# Fitting a nanobody to an Mth938 domain, one step at a time

A site that mixes tryptophan rings with positively charged and small polar side chains poses an awkward chemical problem. A binder gains by covering the rings, but it pays for every polar group that it strips of water and leaves without a partner. The target here, the Mth938 domain-containing protein from Neognathae, offered such a surface, much of it built from loops.

The target sequence, which may be one domain of the protein: MSSPEIASLSWGQMKVKGCSTTYKDCKVWPGGSRTWDWRETGTNHSPGVQPADLEEVVKKGVKTLVIGRGMSEALQVPQSTVDYLKRNGIDVLVLQTEKAVAEYNALAARGVQVGGVFHSTC

The starting binder, a nanobody (VHH): ELQLVESGGGLVQAGGSLTVSCAASGFTDINSIMGWSRQAPGKERELVAYITSKGKTKYEDTVKGRFTISRDNAKNTLYLQMNSLKPEDTAMYYCARVDLDDYGEIYWGQGTQVTVSG

Predicted starting complex, target first:
Amino acid sequence: MSSPEIASLSWGQMKVKGCSTTYKDCKVWPGGSRTWDWRETGTNHSPGVQPADLEEVVKKGVKTLVIGRGMSEALQVPQSTVDYLKRNGIDVLVLQTEKAVAEYNALAARGVQVGGVFHSTC
Amino acid sequence: ELQLVESGGGLVQAGGSLTVSCAASGFTDINSIMGWSRQAPGKERELVAYITSKGKTKYEDTVKGRFTISRDNAKNTLYLQMNSLKPEDTAMYYCARVDLDDYGEIYWGQGTQVTVSG
């Protein structure tokens, strides 16, 4: 399964190529995507992204996981979450979301088994 | 009931100025980010500017120096002063608000139309 291209990003809106859903916050993995719903895990901007937010993508067997931490970088990514990914043998990139999308798409275009979680507002 | 209501849109000549505003009601959180996005016919919605509760701002490159975002926290009102308007600024302008402790939720207004002629 190939990692889908992120077709567009703007404040509060993301589109994944081949998917009719417009996302605000998005999880992507080789072969799929869905809404990243922070209420499922109890996530807020602080203390930020939890291992529970990433578990679904990790279980898809990705080599690299890209975290888009917001357009103004307001979403925190605690070290414990980074350590969770490292313990699972996953290379992690934590970036401002415009840069995160660009890097994710570059990896996907090279055939890397890349996944991601992206926050498209602050 | 949580609402964002934009107003102040209209028709303006190229080179002119216009202020749009957004009244927020029902929001109780003081730690928020508010912003303006716009959507021209047949195009994707794009960010224009945002402002934090502490006054930090960011602008899209094509509006820098022409547009000024501001907010009055006491009145719960967001403003966008648009100067040196160009036909390419023609769009529906949408107010947005994100409260930082509300699970990443974004709230949108209904939009106000800005049309720049000439």

All structures and binding outcomes here were predicted by computer, and none was measured. Numbering runs sequentially along each chain, with no antibody scheme applied.

In the starting model, the binder's third variable loop, CDR3, made most of the contacts, reaching target residues that included Trp11, Lys24, Trp38, Arg39 and Asn44. CDR1, CDR2 and the framework supplied the rest. At each step, a script applied one or more substitutions to the working design, meaning the best design so far.

## Step 1: G104P

With G104P in place, predicted binding was far weaker than for the starting design. The binder's Gly104, in CDR3, had made a backbone hydrogen bond to target Lys24, whereas the proline variant could not be placed reliably on the target. Proline restricts the backbone and lacks an amide hydrogen, so it may have disrupted the loop's shape. The substitution was dropped.

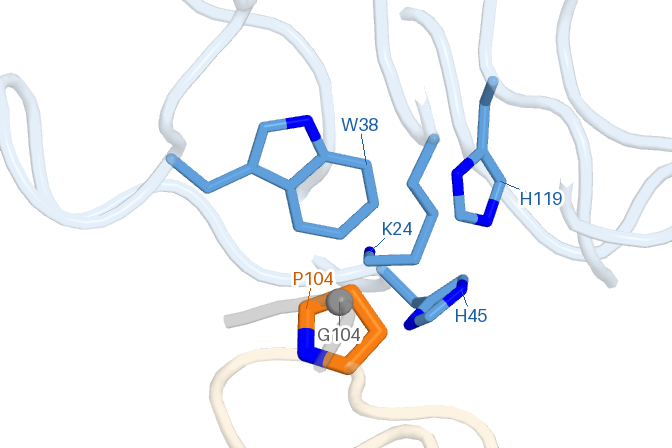
G104P, with the old residue in gray, the new one in orange, and target Lys24, Trp38, His45 and His119 in blue. The close-ups each come from a single predicted structure, whose polar contacts are dashed; only those that persist from model to model count as bonds in the text.

## Step 2: I106L

I106L improved predicted binding relative to the starting design. In CDR3, Ile106 had rested against target Trp11 and Lys24, and leucine kept both partners. The two side chains are equal in size, but leucine branches farther from the backbone, which perhaps fitted better against the tryptophan ring and the lysine's hydrocarbon stem. This variant became the working design.

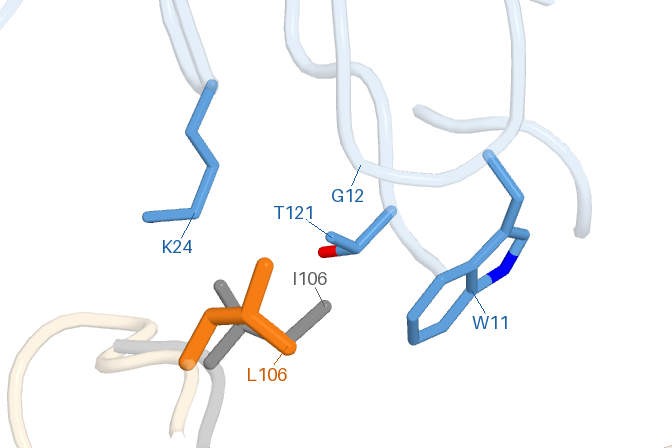
I106L beside target Trp11, Gly12, Lys24 and Thr121.

## Step 3: D102N

Predicted affinity after D102N was essentially unaltered. The binder's Asp102 had formed a salt bridge with target Arg39, while the neutral asparagine only grazed Arg39 and Asn44. Elsewhere, binder Leu106 picked up target Gly12. The salt bridge may have been worth little, as is common for charge pairs that compete with water. The working design kept its aspartate.

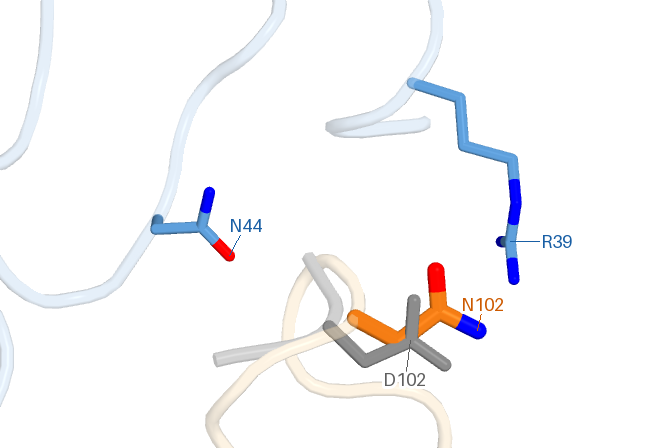
D102N with target Arg39 and Asn44.

## Step 4: S32N, I33V and D102N

The computed effect of S32N, I33V and D102N, judged against the working design, was an improvement. In CDR1, position 32 had no lasting target contact before or after, and Val33 lay against target Cys122 as isoleucine had. Asn102 again gave up the salt bridge. Binder Leu106 gained target Gly12, while binder Tyr103 lost its packing against target Asn44.

Because D102N alone had been neutral, the CDR1 changes probably contributed, though the contacts did not reveal how. All three substitutions were carried forward.

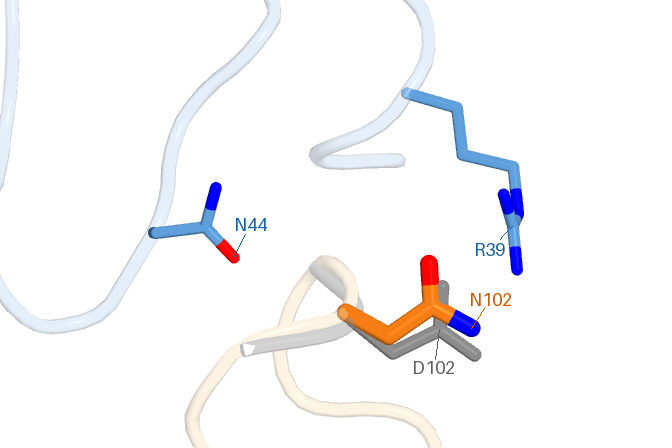
D102N, one of this step's substitutions, near target Arg39 and Asn44.

## Step 5: N102E, Y103H and G104E

With N102E, Y103H and G104E in place, modelled binding was about the same as for the working design. Glu102 only brushed target Asn44. His103 preserved the tyrosine's contacts with target Trp38, Arg39, Gly42 and Asn44, adding hydrogen bonds to Asn44 and the Thr43 backbone. Glu104 kept the backbone bond to target Lys24, formed a salt bridge with it, and hydrogen-bonded to target His45, His119, Thr121 and the Cys122 backbone.

Meanwhile, binder Val98 and Leu100 lost their packing against target Thr121 and His45, respectively. Those losses, along with the cost of taking polar groups out of water, may have cancelled the new bonds. The variant was not kept.

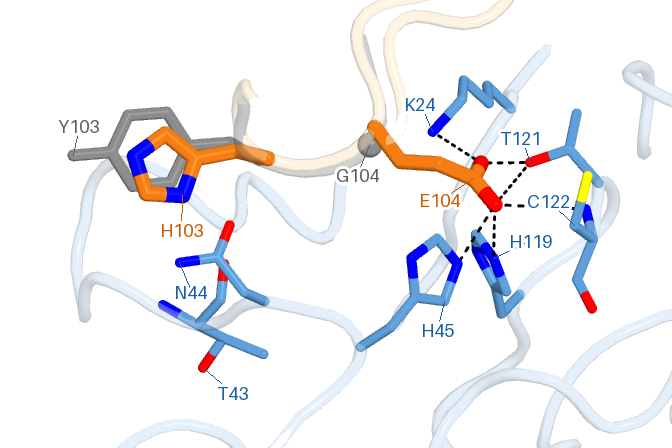
G104E and Y103H among target Lys24, Thr43, Asn44, His45, His119, Thr121 and Cys122.

## Step 6: V33I, N102E and Y103V

V33I, N102E and Y103V made predicted binding deteriorate sharply. No dependable bound arrangement emerged, so there were no new contacts to inspect. Isoleucine at 33 and glutamate at 102 had both appeared in well-defined complexes, which cast suspicion on replacing the ring that lay against target Trp38, Arg39 and Gly42 with a short valine. This step did not isolate that change, and all three were discarded.

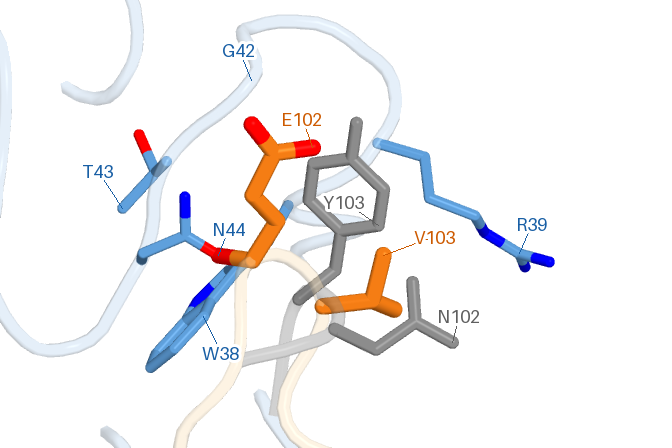
Y103V and N102E with target Trp38, Arg39, Gly42, Thr43 and Asn44.

## Step 7: L100H, D101H and G104Y

Expected affinity with L100H, D101H and G104Y was severely compromised. Beforehand, Leu100 had leaned on target His45, Asp101 had skimmed target Asn44, and Gly104 had bonded to target Lys24. Afterwards, the binder's position was uncertain. Three new rings may have crowded or reshaped CDR3, but none could be blamed individually. The working design stood.

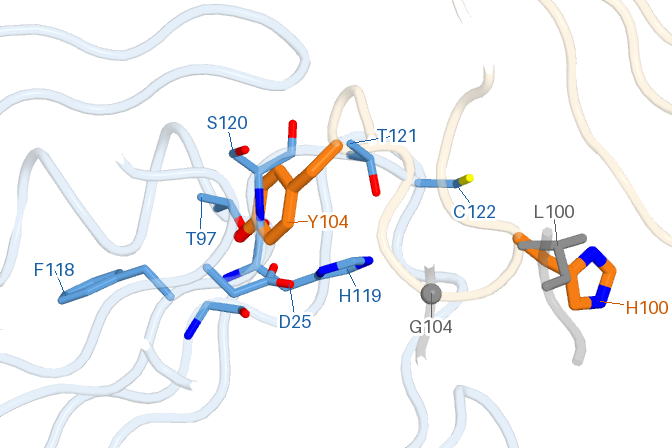
G104Y and L100H, laid onto the earlier design's pose, near target residues including Asp25, His119, Thr121 and Cys122.

## Step 8: Y103A

The effect of Y103A on predicted binding was a large reduction. Alanine retained contact with target Trp38 and the backbone hydrogen bond to target Asn44, but no longer reached Arg39 or Gly42. Binder Val33 also came away from target Cys122. Since the backbone bond survived, the likely cause was the missing ring, whose flat face can cover far more surface than a methyl group. Tyrosine stayed.

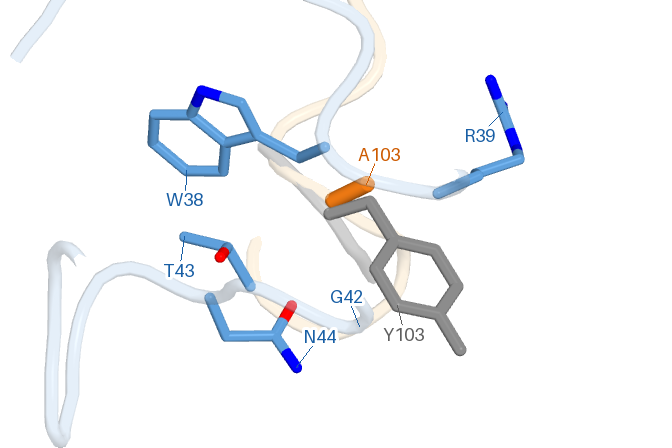
Y103A facing target Trp38, Arg39, Gly42, Thr43 and Asn44.

## Step 9: L100E, N102K and L106I

With L100E, N102K and L106I in place, computed binding was much weaker than for the working design. Glu100 traded leucine's packing against target His45 for glancing contact with His45 and Cys122, and Lys102 scarcely met target Asn44. Ile106 held target Trp11 and Lys24 but lost Gly12 and Thr121, both of which leucine had reached. Thinner packing in two places plausibly contributed, and the set was rejected.

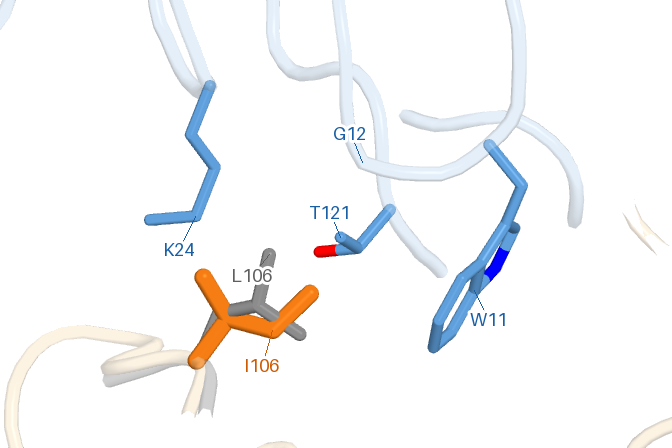
L106I, one of this step's substitutions, with target Trp11, Gly12, Lys24 and Thr121.

## Step 10: L106E

Under L106E, predicted binding deteriorated steeply. Glutamate hydrogen-bonded to target Trp11 and still touched Thr121, but leucine's packing against Trp11, Gly12 and Lys24 was gone. Binder Val98 lost target Trp11 and Thr121, and framework Arg45 lost target Gln13, although binder Tyr50 gained target Ser72. A hydrogen bond was apparently poor payment for nonpolar packing, so leucine remained.

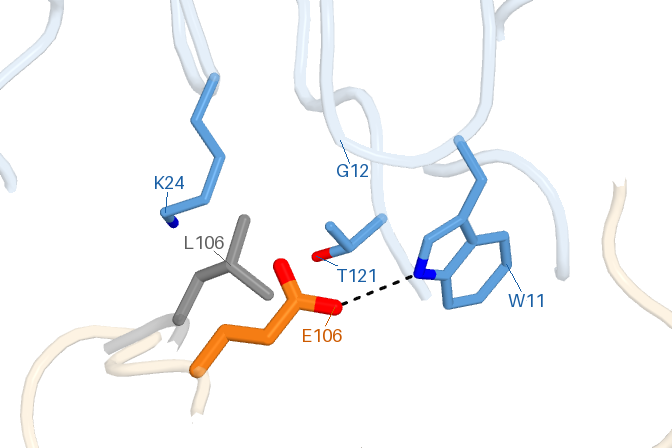
L106E next to target Trp11, Gly12, Lys24 and Thr121.

## Step 11: L106P

Modelled affinity for L106P was badly compromised. Of leucine's target partners, proline retained only Lys24. Binder Arg45 again lost target Gln13, while binder Tyr50 gained target Ser72 and binder Leu100 made a backbone hydrogen bond to target His45. Proline is nonpolar, but its side chain curls back onto the backbone and probably lacked the reach to cover target Trp11. It was not adopted.

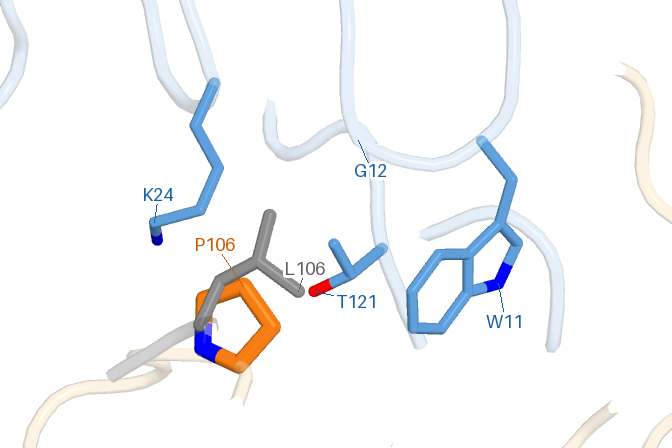
L106P shown with target Trp11, Gly12, Lys24 and Thr121.

## Step 12: E105Q

The predicted effect of E105Q, judged against the working design, was neutral. The salt bridge from CDR3's Glu105 to target Arg39 became a hydrogen bond, and binder Leu106 slipped off target Gly12. An uncharged polar partner seemed to serve the arginine about equally well. With nothing gained, the working design kept glutamate.

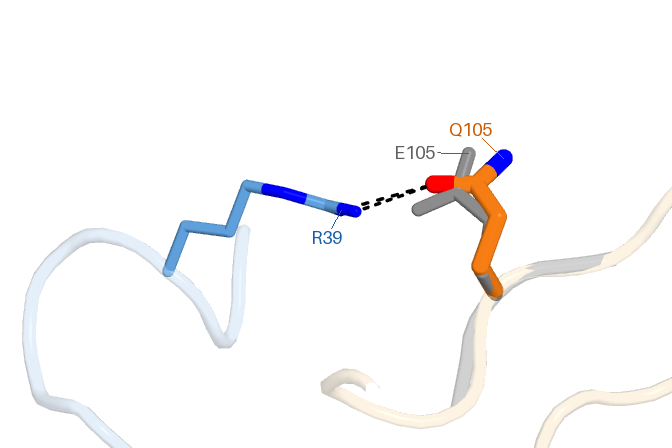
E105Q opposite target Arg39.

## Step 13: Y50F, V98T and L106R

With Y50F, V98T and L106R in place, binding was predicted to be far weaker, and the model found no trustworthy placement. Tyr50 in CDR2 had only grazed target Ser72, but Val98 and Leu106 had both pressed against target Trp11 and Thr121. Making that pair polar, with a positive charge near target Lys24, could explain the loss, though the changes were not separated. None was retained.

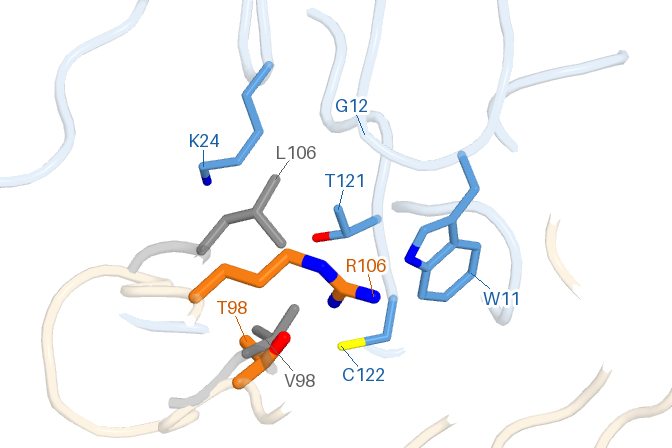
L106R and V98T with target Trp11, Gly12, Lys24, Thr121 and Cys122.

## Step 14: D29N, I30T and L106I

Relative to the working design, D29N, I30T and L106I worsened computed binding. Positions 29 and 30 in CDR1 made no persistent target contact in either form. Ile106 kept only target Lys24, losing Trp11, Gly12 and Thr121. Binder Val33 and Tyr50 gained contact with target Trp11, and binder Leu100 formed a backbone bond to target His45, but these apparently did not compensate. The variant was set aside.

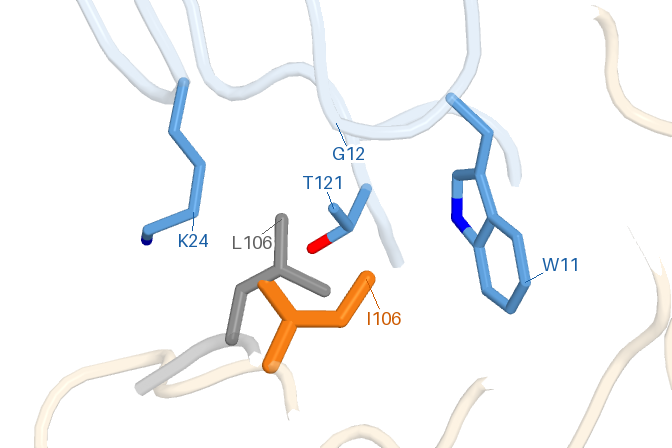
L106I from this combination, beside target Trp11, Gly12, Lys24 and Thr121.

## Step 15: L106I

Predicted affinity for L106I alone was reduced. Isoleucine touched target Trp11 and Lys24 but lost Gly12 and Thr121, while binder Arg45 and Val98 lost target Gln13 and Thr121, respectively. This reversal of step 2 supported the idea that the branch point mattered, and leucine stayed. The substitution could account for the decline in step 14, whereas the larger fall in step 9 probably involved the accompanying changes too.

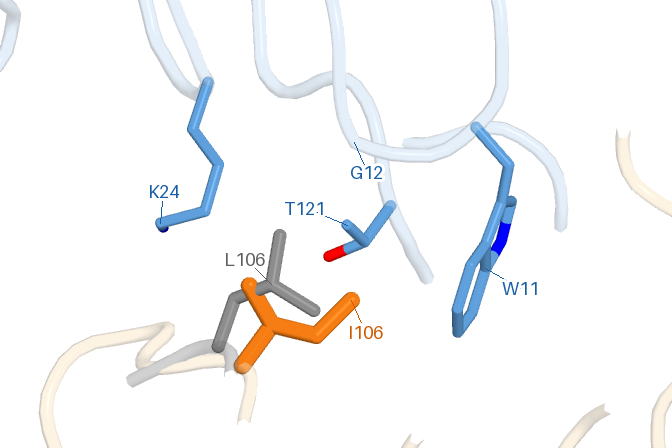
L106I alone, with target Trp11, Gly12, Lys24 and Thr121.

## Step 16: N102H

The effect of N102H on modelled binding was an improvement. Asn102 had lightly touched target Arg39 and Asn44, and histidine merely brushed Asn44. Binder Val33 also lost its contact with target Cys122. These contacts did not explain the gain, although an influence on CDR3's shape was possible. His102 entered the working design.

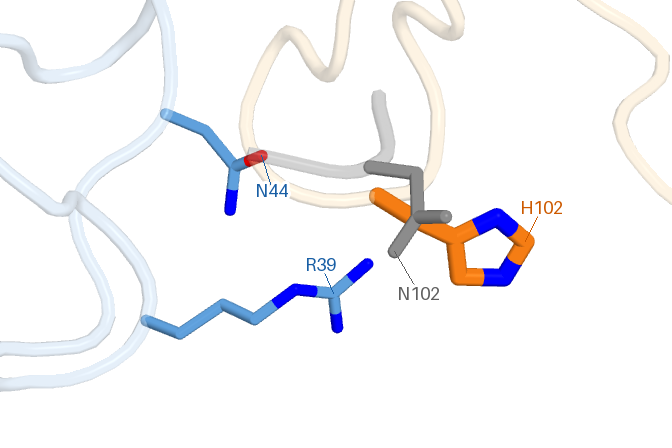
N102H near target Arg39 and Asn44.

## Step 17: G104W

With G104W in place, predicted binding was far weaker than for the working design. Tryptophan kept the backbone bond to target Lys24, settled against target Trp38, His45 and Cys122, and hydrogen-bonded to His45. Accommodating a large ring in these partly polar surroundings may have cost more than the added contacts returned. Glycine was retained.

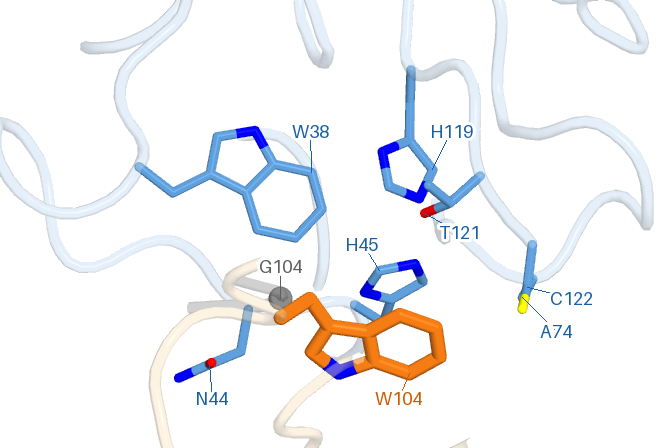
G104W among target residues including Trp38, His45, His119 and Cys122.

## Step 18: G104M

G104M caused expected binding to deteriorate greatly. Where glycine had bonded to target Lys24, the methionine variant gave no credible complex, and it was dropped. Size alone seemed an incomplete explanation, because glutamate had been tolerated within the step 5 combination. Perhaps a side chain here had to pay for its space with extensive polar bonding, which methionine could not supply.

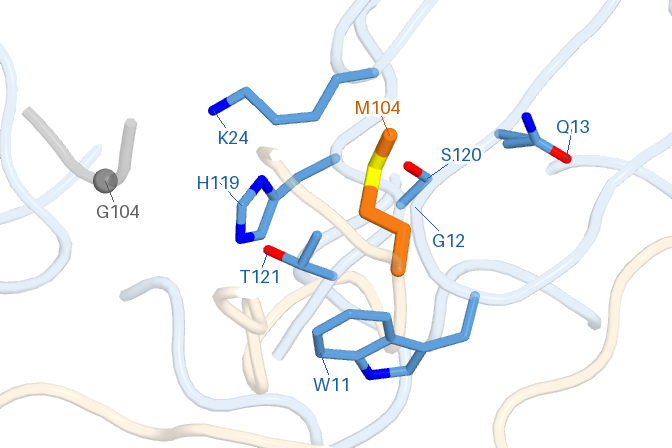
G104M, laid onto the earlier design's pose, near target residues including Trp11, Lys24, His119 and Thr121.

## The resulting design

The best design overall came from step 16: ELQLVESGGGLVQAGGSLTVSCAASGFTDINNVMGWSRQAPGKERELVAYITSKGKTKYEDTVKGRFTISRDNAKNTLYLQMNSLKPEDTAMYYCARVDLDHYGELYWGQGTQVTVSG

It differed from the start by S32N, I33V, D102H and I106L. Its predicted binding was far better than that of the starting design, and its interface was modelled with confidence.

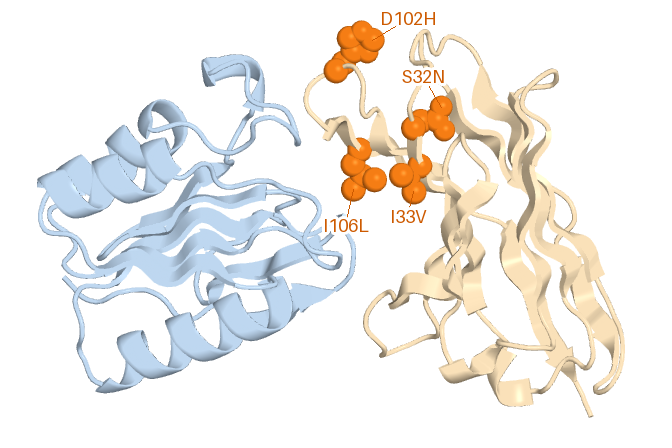
The whole final complex, with the target in pale blue, the binder in pale orange, and side chains that differ from the start as orange spheres.

## What this target wants from a binder

The predictions favored a nonpolar cover for target Trp11, supplied by binder Val98 and Leu106 together with framework Leu47 and Trp108. Position 106 was particular about shape: leucine, which also reached target Gly12, Lys24 and Thr121, did better than isoleucine and far better than glutamate or proline. Binder Leu100 against target His45, and binder Arg45 against target Ser10 and Gln13, extended the interface, though neither was tested alone.

They also favored a ring at binder position 103, lying against target Trp38, Arg39 and Gly42. Tyrosine served, histidine was tolerated in one combination, and alanine fared poorly. Glycine was the safest choice at 104, where proline, tryptophan and methionine were each costly and glutamate only broke even alongside other changes.

Negative charge facing target Arg39 appeared optional. Glutamine matched glutamate at binder position 105, and histidine was preferred at 102 despite making little contact. The changes to avoid, by these predictions, were those that gave up close packing for polar bonds or put a rigid or bulky nonpolar residue at 104, even when new contacts appeared.